# Replacements in a minibinder for a MarR family regulator

The starting design is a 91-residue minibinder that lays its first three strands and nearby loops against a MarR family DNA-binding transcriptional regulator from Verrucomicrobiota.

Target sequence: MRRTSLDNVNRKPLSEAEQVFESIHYLMHLFRSGMYRVLRDGPYKLTHLEGKLLGYFSRHPGSTLGDLAEETGKDKGQLARLIRSLKEQGLLASVEDDTDRRKVKLALTPQGEKIHQMLRKEVSRLSEIAIQGLDAGQRQYLLARLNRIQSNLEESFRGDS

Starting design: QLYNIEVFLFRINGSLIIHIQLRPVGSDPDSEYDYEVVTVEIPLKDLGRNEITKELEDGRKLRVLVKKEGKRVRVRVDLPGHKPVVAEKKL

This is the structural model for those sequences.
């Protein structure tokens, strides 16, 4: 219903499984776009990936570019540019510990942690809005179904080993 | 609520940053949401015997005790019902 009729005329009908995936994808899009709106009137302009890096360093202070690349599987060049952007904005800093200058350790500045907390609070607020109209039983049922979907995928990815 | 408490000490921009991470016992250690961070910043020139109290989201008081001994700093973090957590750093 949200797509134009022209978009739908040229596509196969989605299976129920595909409809579930498309719904989850669209919900994540709504959460992502909604959460960064709290920053639009301030001095910080963060991409989604930059916001994810704030969360990473909040959870893993003192990590290096190498640690981040290993954890995410992302290109080091891309990550280096994101790190540089966060440092230029004063949200991330190199640790002034000189024990190993070739392994530059990174941590959020106090302002970087503040911005991360603002984003986390907005996700929490949006989450409460999103479940309005669902009673406790409906919320529990939804969680159980989502957990089952997650388990099915995780089991499939475990492979032979 | 009991927590797993970790304390990280960093020198950043002429200050000691004390990063205290609190994770509920039994929570997913990789969760993006199931943790709390308390940050304390003390300029290096102000290090000595410092006592700082921070309030957690649930209202409990987290005590941070700092003692500089020469070129080393020792930080002790106390929360009621928990064993103290100690971290040290050579400045």
């Amino acid at each position: 219903m949200r797509r134009t009729s022209l978009d739908n005329v040229n596509r196969k009908p989605l299976s129920e499984a595909e409809q579930v995936f498309e719904s989850i994808h669209y919900l994540m899009h709504l959460f992502r776009s909604g959460m960064y709106r709290v920053l639009r009137d301030g001095p910080y302009k963060l991409t989604h990936l930059e916001g994810k890096l704030l969360g990473y360093f909040s959870r893993h202070p003192g990590s290096t570019l190498g640690d981040l690349a290993e954890e995410t599987g992302k290109d080091k060049g891309q990550l280096a540019r994101l790190i540089r952007s966060l440092k230029e904005q004063g949200l991330l800093a190199s640790v002034e510990d000189d024990t190993d200058r070739r392994k530059v350790k990174l941590a959020l500045t106090p302002q970087g942690e503040k911005i991360h907390q603002m984003l986390r609070k907005e996700v929490s607020r949006l989450s409460e809005i999103a479940i309005q109209g669902l009673d406790a039983g409906q919320r529990q049922y939804l969680l159980a179904r989502l957990n089952r979907i997650q388990s099915n995928l995780e089991e499939s990815f475990r492979g032979d080993s | 609520q009991l927590y797993n408490i970790e304390v990280f000490l960093f020198r950043i921009n002429g200050s000691l940053i004390i990063h205290i991470q609190l994770r509920p016992v039994g929570s997913d250690p990789d969760s993006e949401y199931d943790y709390e961070v308390v940050t304390v910043e003390i300029p290096l020139k102000d290090l000595g015997r410092n006592e700082i109290t921070k309030e957690l989201e649930d209202g409990r008081k987290l005590r941070v005790l700092v003692k500089k001994e020469g070129k080393r700093v020792r930080v002790r973090v106390d929360l009621p019902g928990h064993k103290p957590v100690v971290a040290e750093k050579k400045l």

Binder F8 and F10 rest against target P61, while binder R11 pairs with target E96. Binder H19, Q21 and Y35 form hydrogen bonds with the target helix carrying S58, and binder V37 meets target E113 on another helix.

All structures and binding effects here are computed, and none is measured. Each mutant makes replacements in the running best, initially the starting design, and is compared with it.

## 1. R11M/E32A

What happens when R11M/E32A removes two charges?

The pair is expected to hurt. Originally, binder R11 and E32 form salt bridges with target E96 and K52, respectively. Neither methionine nor alanine can do so, which may explain the result, although the mutant has no reliable placement to inspect.

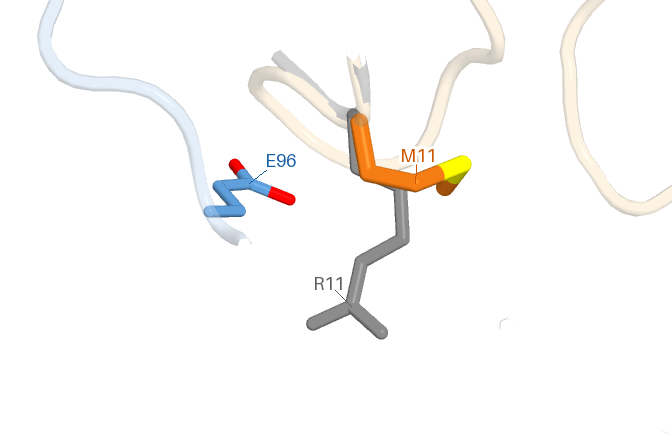
R11M is overlaid on the earlier pose near target E96, with the old side chain gray, the new one orange and the target blue. Throughout, dashed lines are the polar contacts of just the one model drawn; the text counts only contacts that most of the models share.

## 2. N13D/V37T

How does N13D/V37T affect the complex?

It is predicted to destabilize it. Binder N13 has a backbone hydrogen bond to target E96, and binder V37 leans on target E113. Aspartate might repel the nearby glutamate, and threonine reduces nonpolar surface, but the new contacts are uncertain and neither replacement is tested alone.

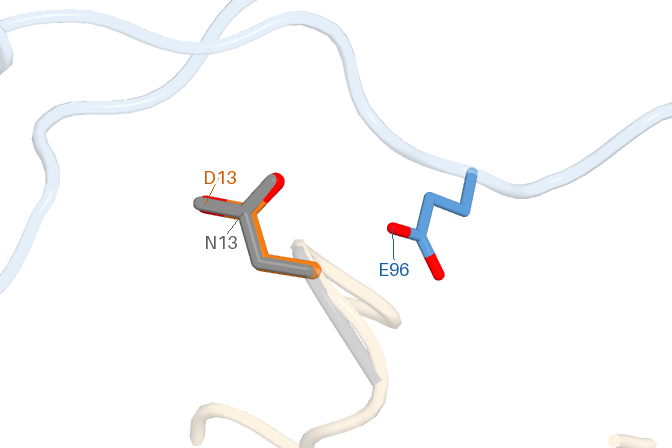
N13D is overlaid on the earlier pose beside target E96.

## 3. F8M/Y33R

What follows from exchanging two aromatic rings in F8M/Y33R?

Affinity is expected to fall. Binder F8 covers target P61, while binder Y33 bonds through its backbone to target R120. Losing a ring against proline or adding positive charge near arginine could be costly, though the mutant's position is unresolved.

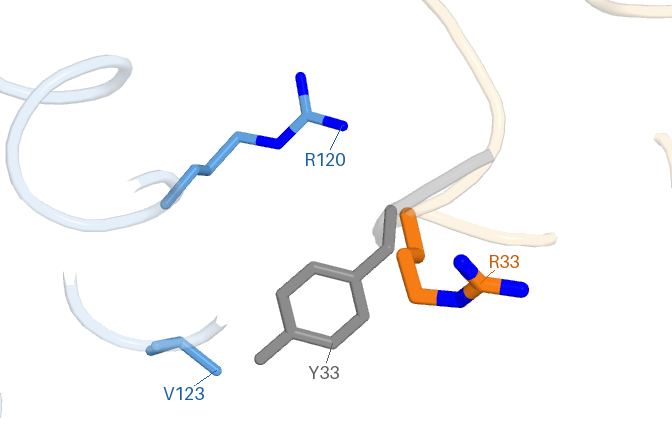
Y33R is overlaid on the earlier pose with target R120 and V123.

## 4. R11Y/R23S

How does the binder fare with R11Y/R23S?

These replacements are expected to reduce affinity. Tyrosine cannot reproduce binder R11's salt bridge to target E96, and serine shortens binder R23, which only grazes target R59. The lost bridge is a plausible cause, but no dependable pose supports it.

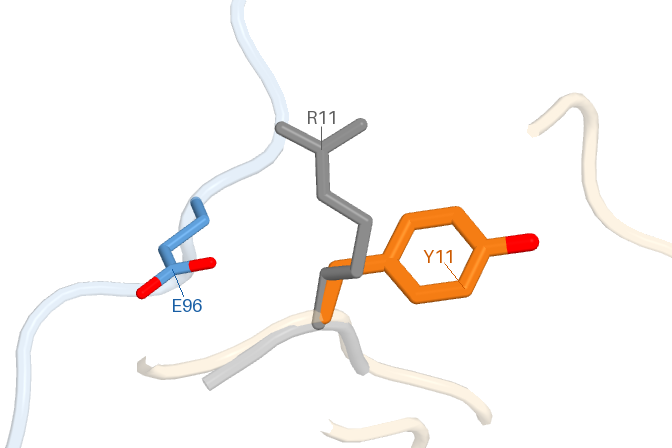
R11Y is superimposed on the earlier pose next to target E96.

## 5. E32L

What does E32L do by itself?

It is predicted to destabilize the complex, so the starting design remains the running best. Binder E32 pairs with target K52 and lies against target R59. Leucine may be too hydrophobic for these charged surroundings, though its contacts cannot be assigned reliably.

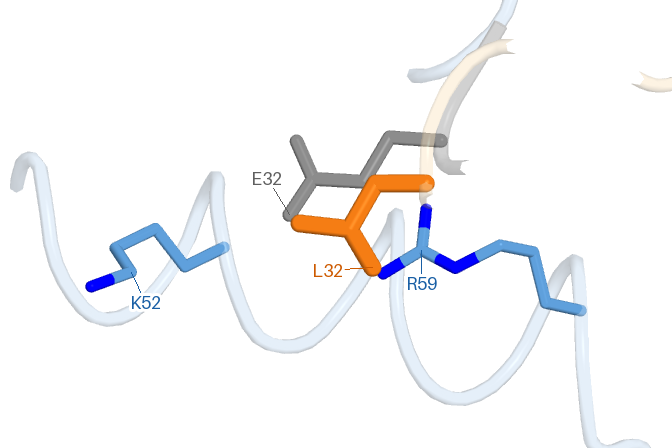
E32L is shown with target K52 and R59.

## 6. R11K/E32Q

What is the effect of R11K/E32Q?

The pair is expected to enhance affinity and becomes the running best. Binder K11 keeps the backbone-to-backbone hydrogen bond with target E96, but trades arginine's salt bridge for contact with target D97. Binder Q32 stays against target R59 without the bridge to target K52.

Those salt bridges therefore seem dispensable. Unlike the earlier replacements at these positions, these preserve positive charge at 11 and polarity at 32, which may matter more. The contacts do not clearly explain the gain, and neither replacement can claim it alone.

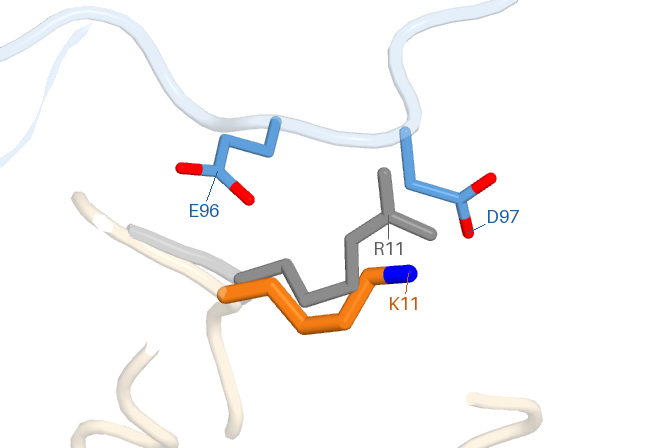
R11K is shown with target E96 and D97.

## 7. R23E/V37I

How does the new running best respond to R23E/V37I?

A large loss of affinity is predicted. Binder R23 only brushes target R59, and binder V37 sits against target E113. Isoleucine's extra carbon might crowd that helix, but the mutant cannot be placed with confidence, and the charge reversal may contribute.

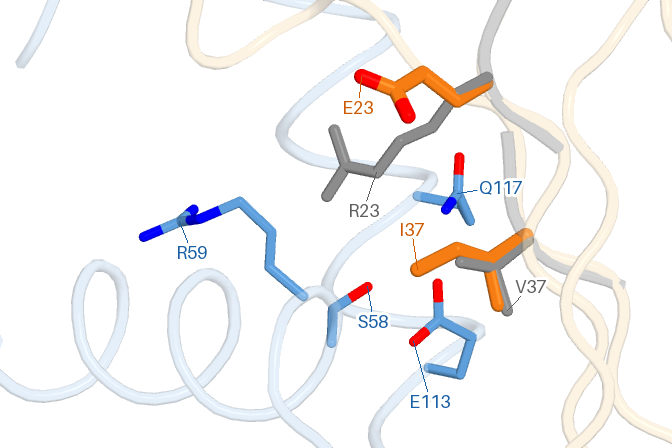
R23E/V37I is overlaid on the earlier pose with target S58, R59, E113 and Q117.

## 8. K11R/V37I

What if V37I instead accompanies a return to arginine, as K11R/V37I?

This is expected to hurt greatly too. Whether binder position 11 still meets target E96 and D97, or position 37 still meets target E113, is unresolved. Two large losses sharing V37I suggest a tight fit around valine, although neither isolates it.

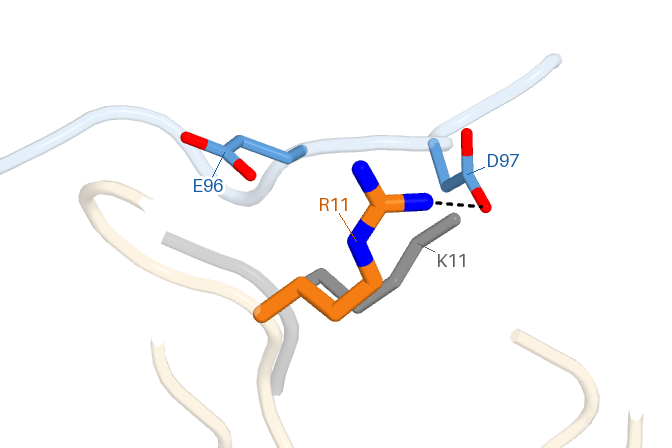
K11R appears beside target E96 and D97.

## 9. T39V

What comes of exchanging a hydroxyl for a methyl in T39V?

The replacement is predicted to stabilize the complex greatly and is carried forward. Binder T39 hardly reaches target E113, whereas V39 nestles against both target P110 and E113. Binder K11 also gains close contact with target E96. Valine is about the size of threonine, so the benefit probably comes from presenting a nonpolar surface to the proline ring and the glutamate's carbon chain.

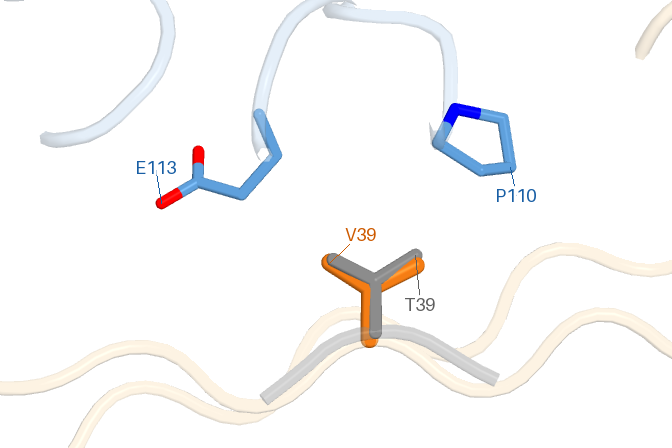
T39V is shown with target P110 and E113.

## 10. Y35F

What happens when Y35F removes another hydroxyl?

Affinity is expected to drop sharply. Binder Y35 forms hydrogen bonds with target S58 and H116. Phenylalanine still touches target S58 and R59 and keeps the backbone bond to target R120, but loses the hydroxyl's bonds and the packing against that arginine. The hydroxyl thus appears to anchor this loop to both target helices.

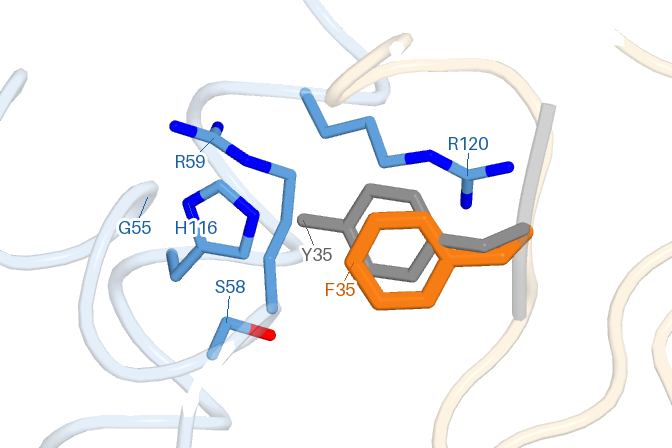
Y35F is shown among target G55, S58, R59, H116 and R120.

## 11. F8L/E41H

How does F8L/E41H compare with the running best?

It is predicted to destabilize the complex severely. Binder L8 only skims target P61, where F8 fits closely, while binder H41 retains E41's contact with target P110. The binder shifts: its F10 leaves target A107, its H19 no longer presses against target S58, and its Q21 loses a hydrogen bond to that serine's backbone. The F8 ring may help seat the sheet, though E41H could share the blame.

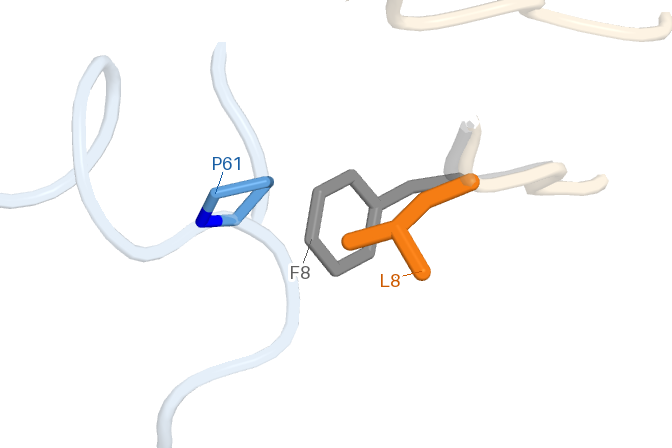
F8L appears next to target P61.

## 12. D30Y

What does the loop replacement D30Y do?

It is expected to hurt. Neither aspartate nor tyrosine keeps a lasting contact with the target. Elsewhere, binder K89 gains a salt bridge with target D97, so the contacts do not explain the loss.

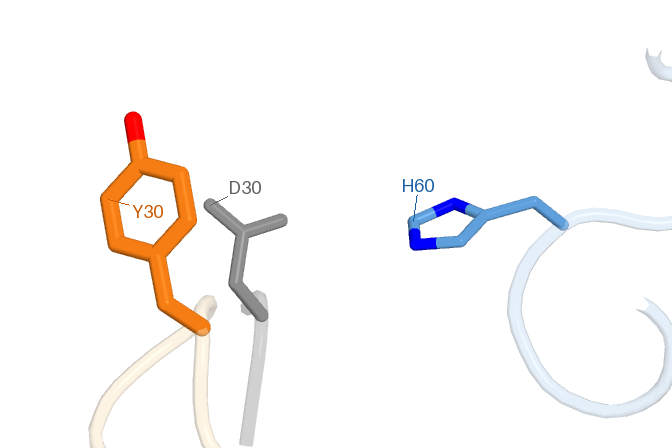
D30Y is shown with target H60.

## 13. R23D/V39K

What results from R23D/V39K?

The pair is expected to reduce affinity greatly. Binder V39 fits against target P110 and E113, while binder R23 has only glancing contact with target R59. Lysine could in principle pair with the glutamate, but is probably too long and polar for a site that suits valine. The mutant's placement is uncertain, and R23D may also matter.

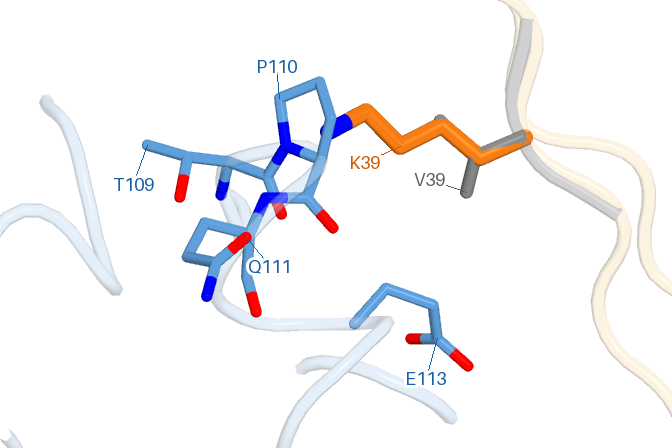
V39K is overlaid on the earlier pose with target T109, P110, Q111 and E113.

## 14. F10L/E55K

Which way does F10L/E55K move the prediction?

The pair is expected to help and joins the running best. Binder L10 keeps F10's contacts with target P61, V95 and A107, giving up target G62. Binder position 55 makes no persistent target contact before or after. Leucine may fit the hydrophobic patch more comfortably, or the charge reversal may act indirectly; this mutant cannot separate the two.

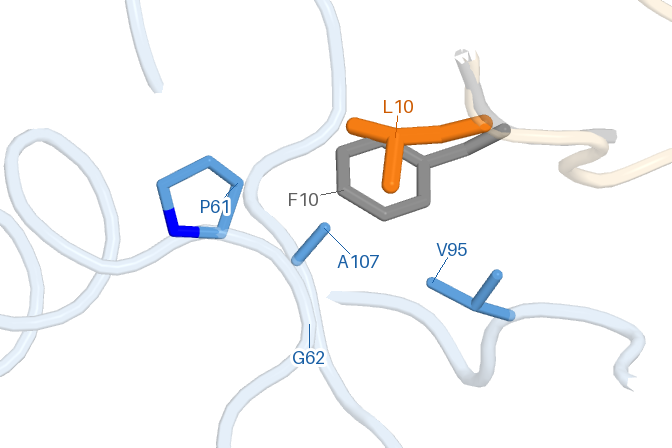
F10L is shown among target P61, G62, V95 and A107.

## 15. R49N

What effect does R49N have?

Predicted affinity is essentially unchanged, and the running best keeps R49. Neither side chain at this position in the binder's fourth strand engages the target steadily, which fits the neutral result.

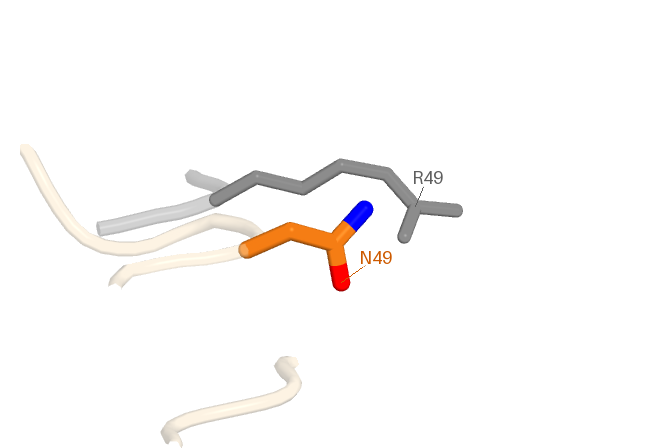
R49N is shown with no target residue close enough to draw.

## The resulting design and what the target wants

The best design overall is mutant 14, carrying F10L/R11K/E32Q/T39V/E55K. It is predicted to form a far more stable complex than the starting design, with a confidently modelled interface.

Final design: QLYNIEVFLLKINGSLIIHIQLRPVGSDPDSQYDYEVVVVEIPLKDLGRNEITKKLEDGRKLRVLVKKEGKRVRVRVDLPGHKPVVAEKKL

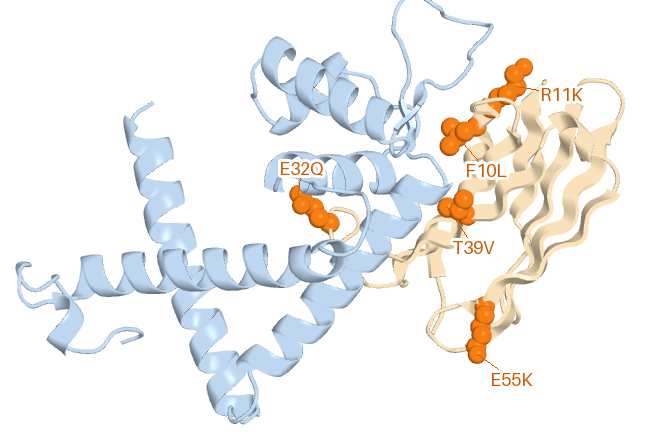
The final complex shows the target in pale blue and the binder in pale orange, with side chains that differ from the start as orange spheres.

The predictions favor closely fitting nonpolar side chains around the target's prolines. Binder F8 and L10 cover target P61, with the leucine extending to target V95 and A107. Binder V39 meets target P110 and E113 and is the only improvement isolated in a single replacement, while binder V37 also rests against that glutamate.

Among polar contacts, they most clearly favor binder Y35, whose hydroxyl reaches target S58 and H116. Binder H19 and Q21 bond to the target backbone nearby, but are never varied. Lysine at binder position 11 and glutamine at 32 are favored as a pair. In the final model, the lysine has both a backbone hydrogen bond and a salt bridge to target E96, and the glutamine lies against target R59.

The predictions argue against removing binder Y35's hydroxyl or placing leucine at 32. More tentatively, because the evidence comes from paired replacements, they discourage losing the ring at 8, removing the charge at 11, replacing valine at 37 with threonine or isoleucine, and putting lysine at 39.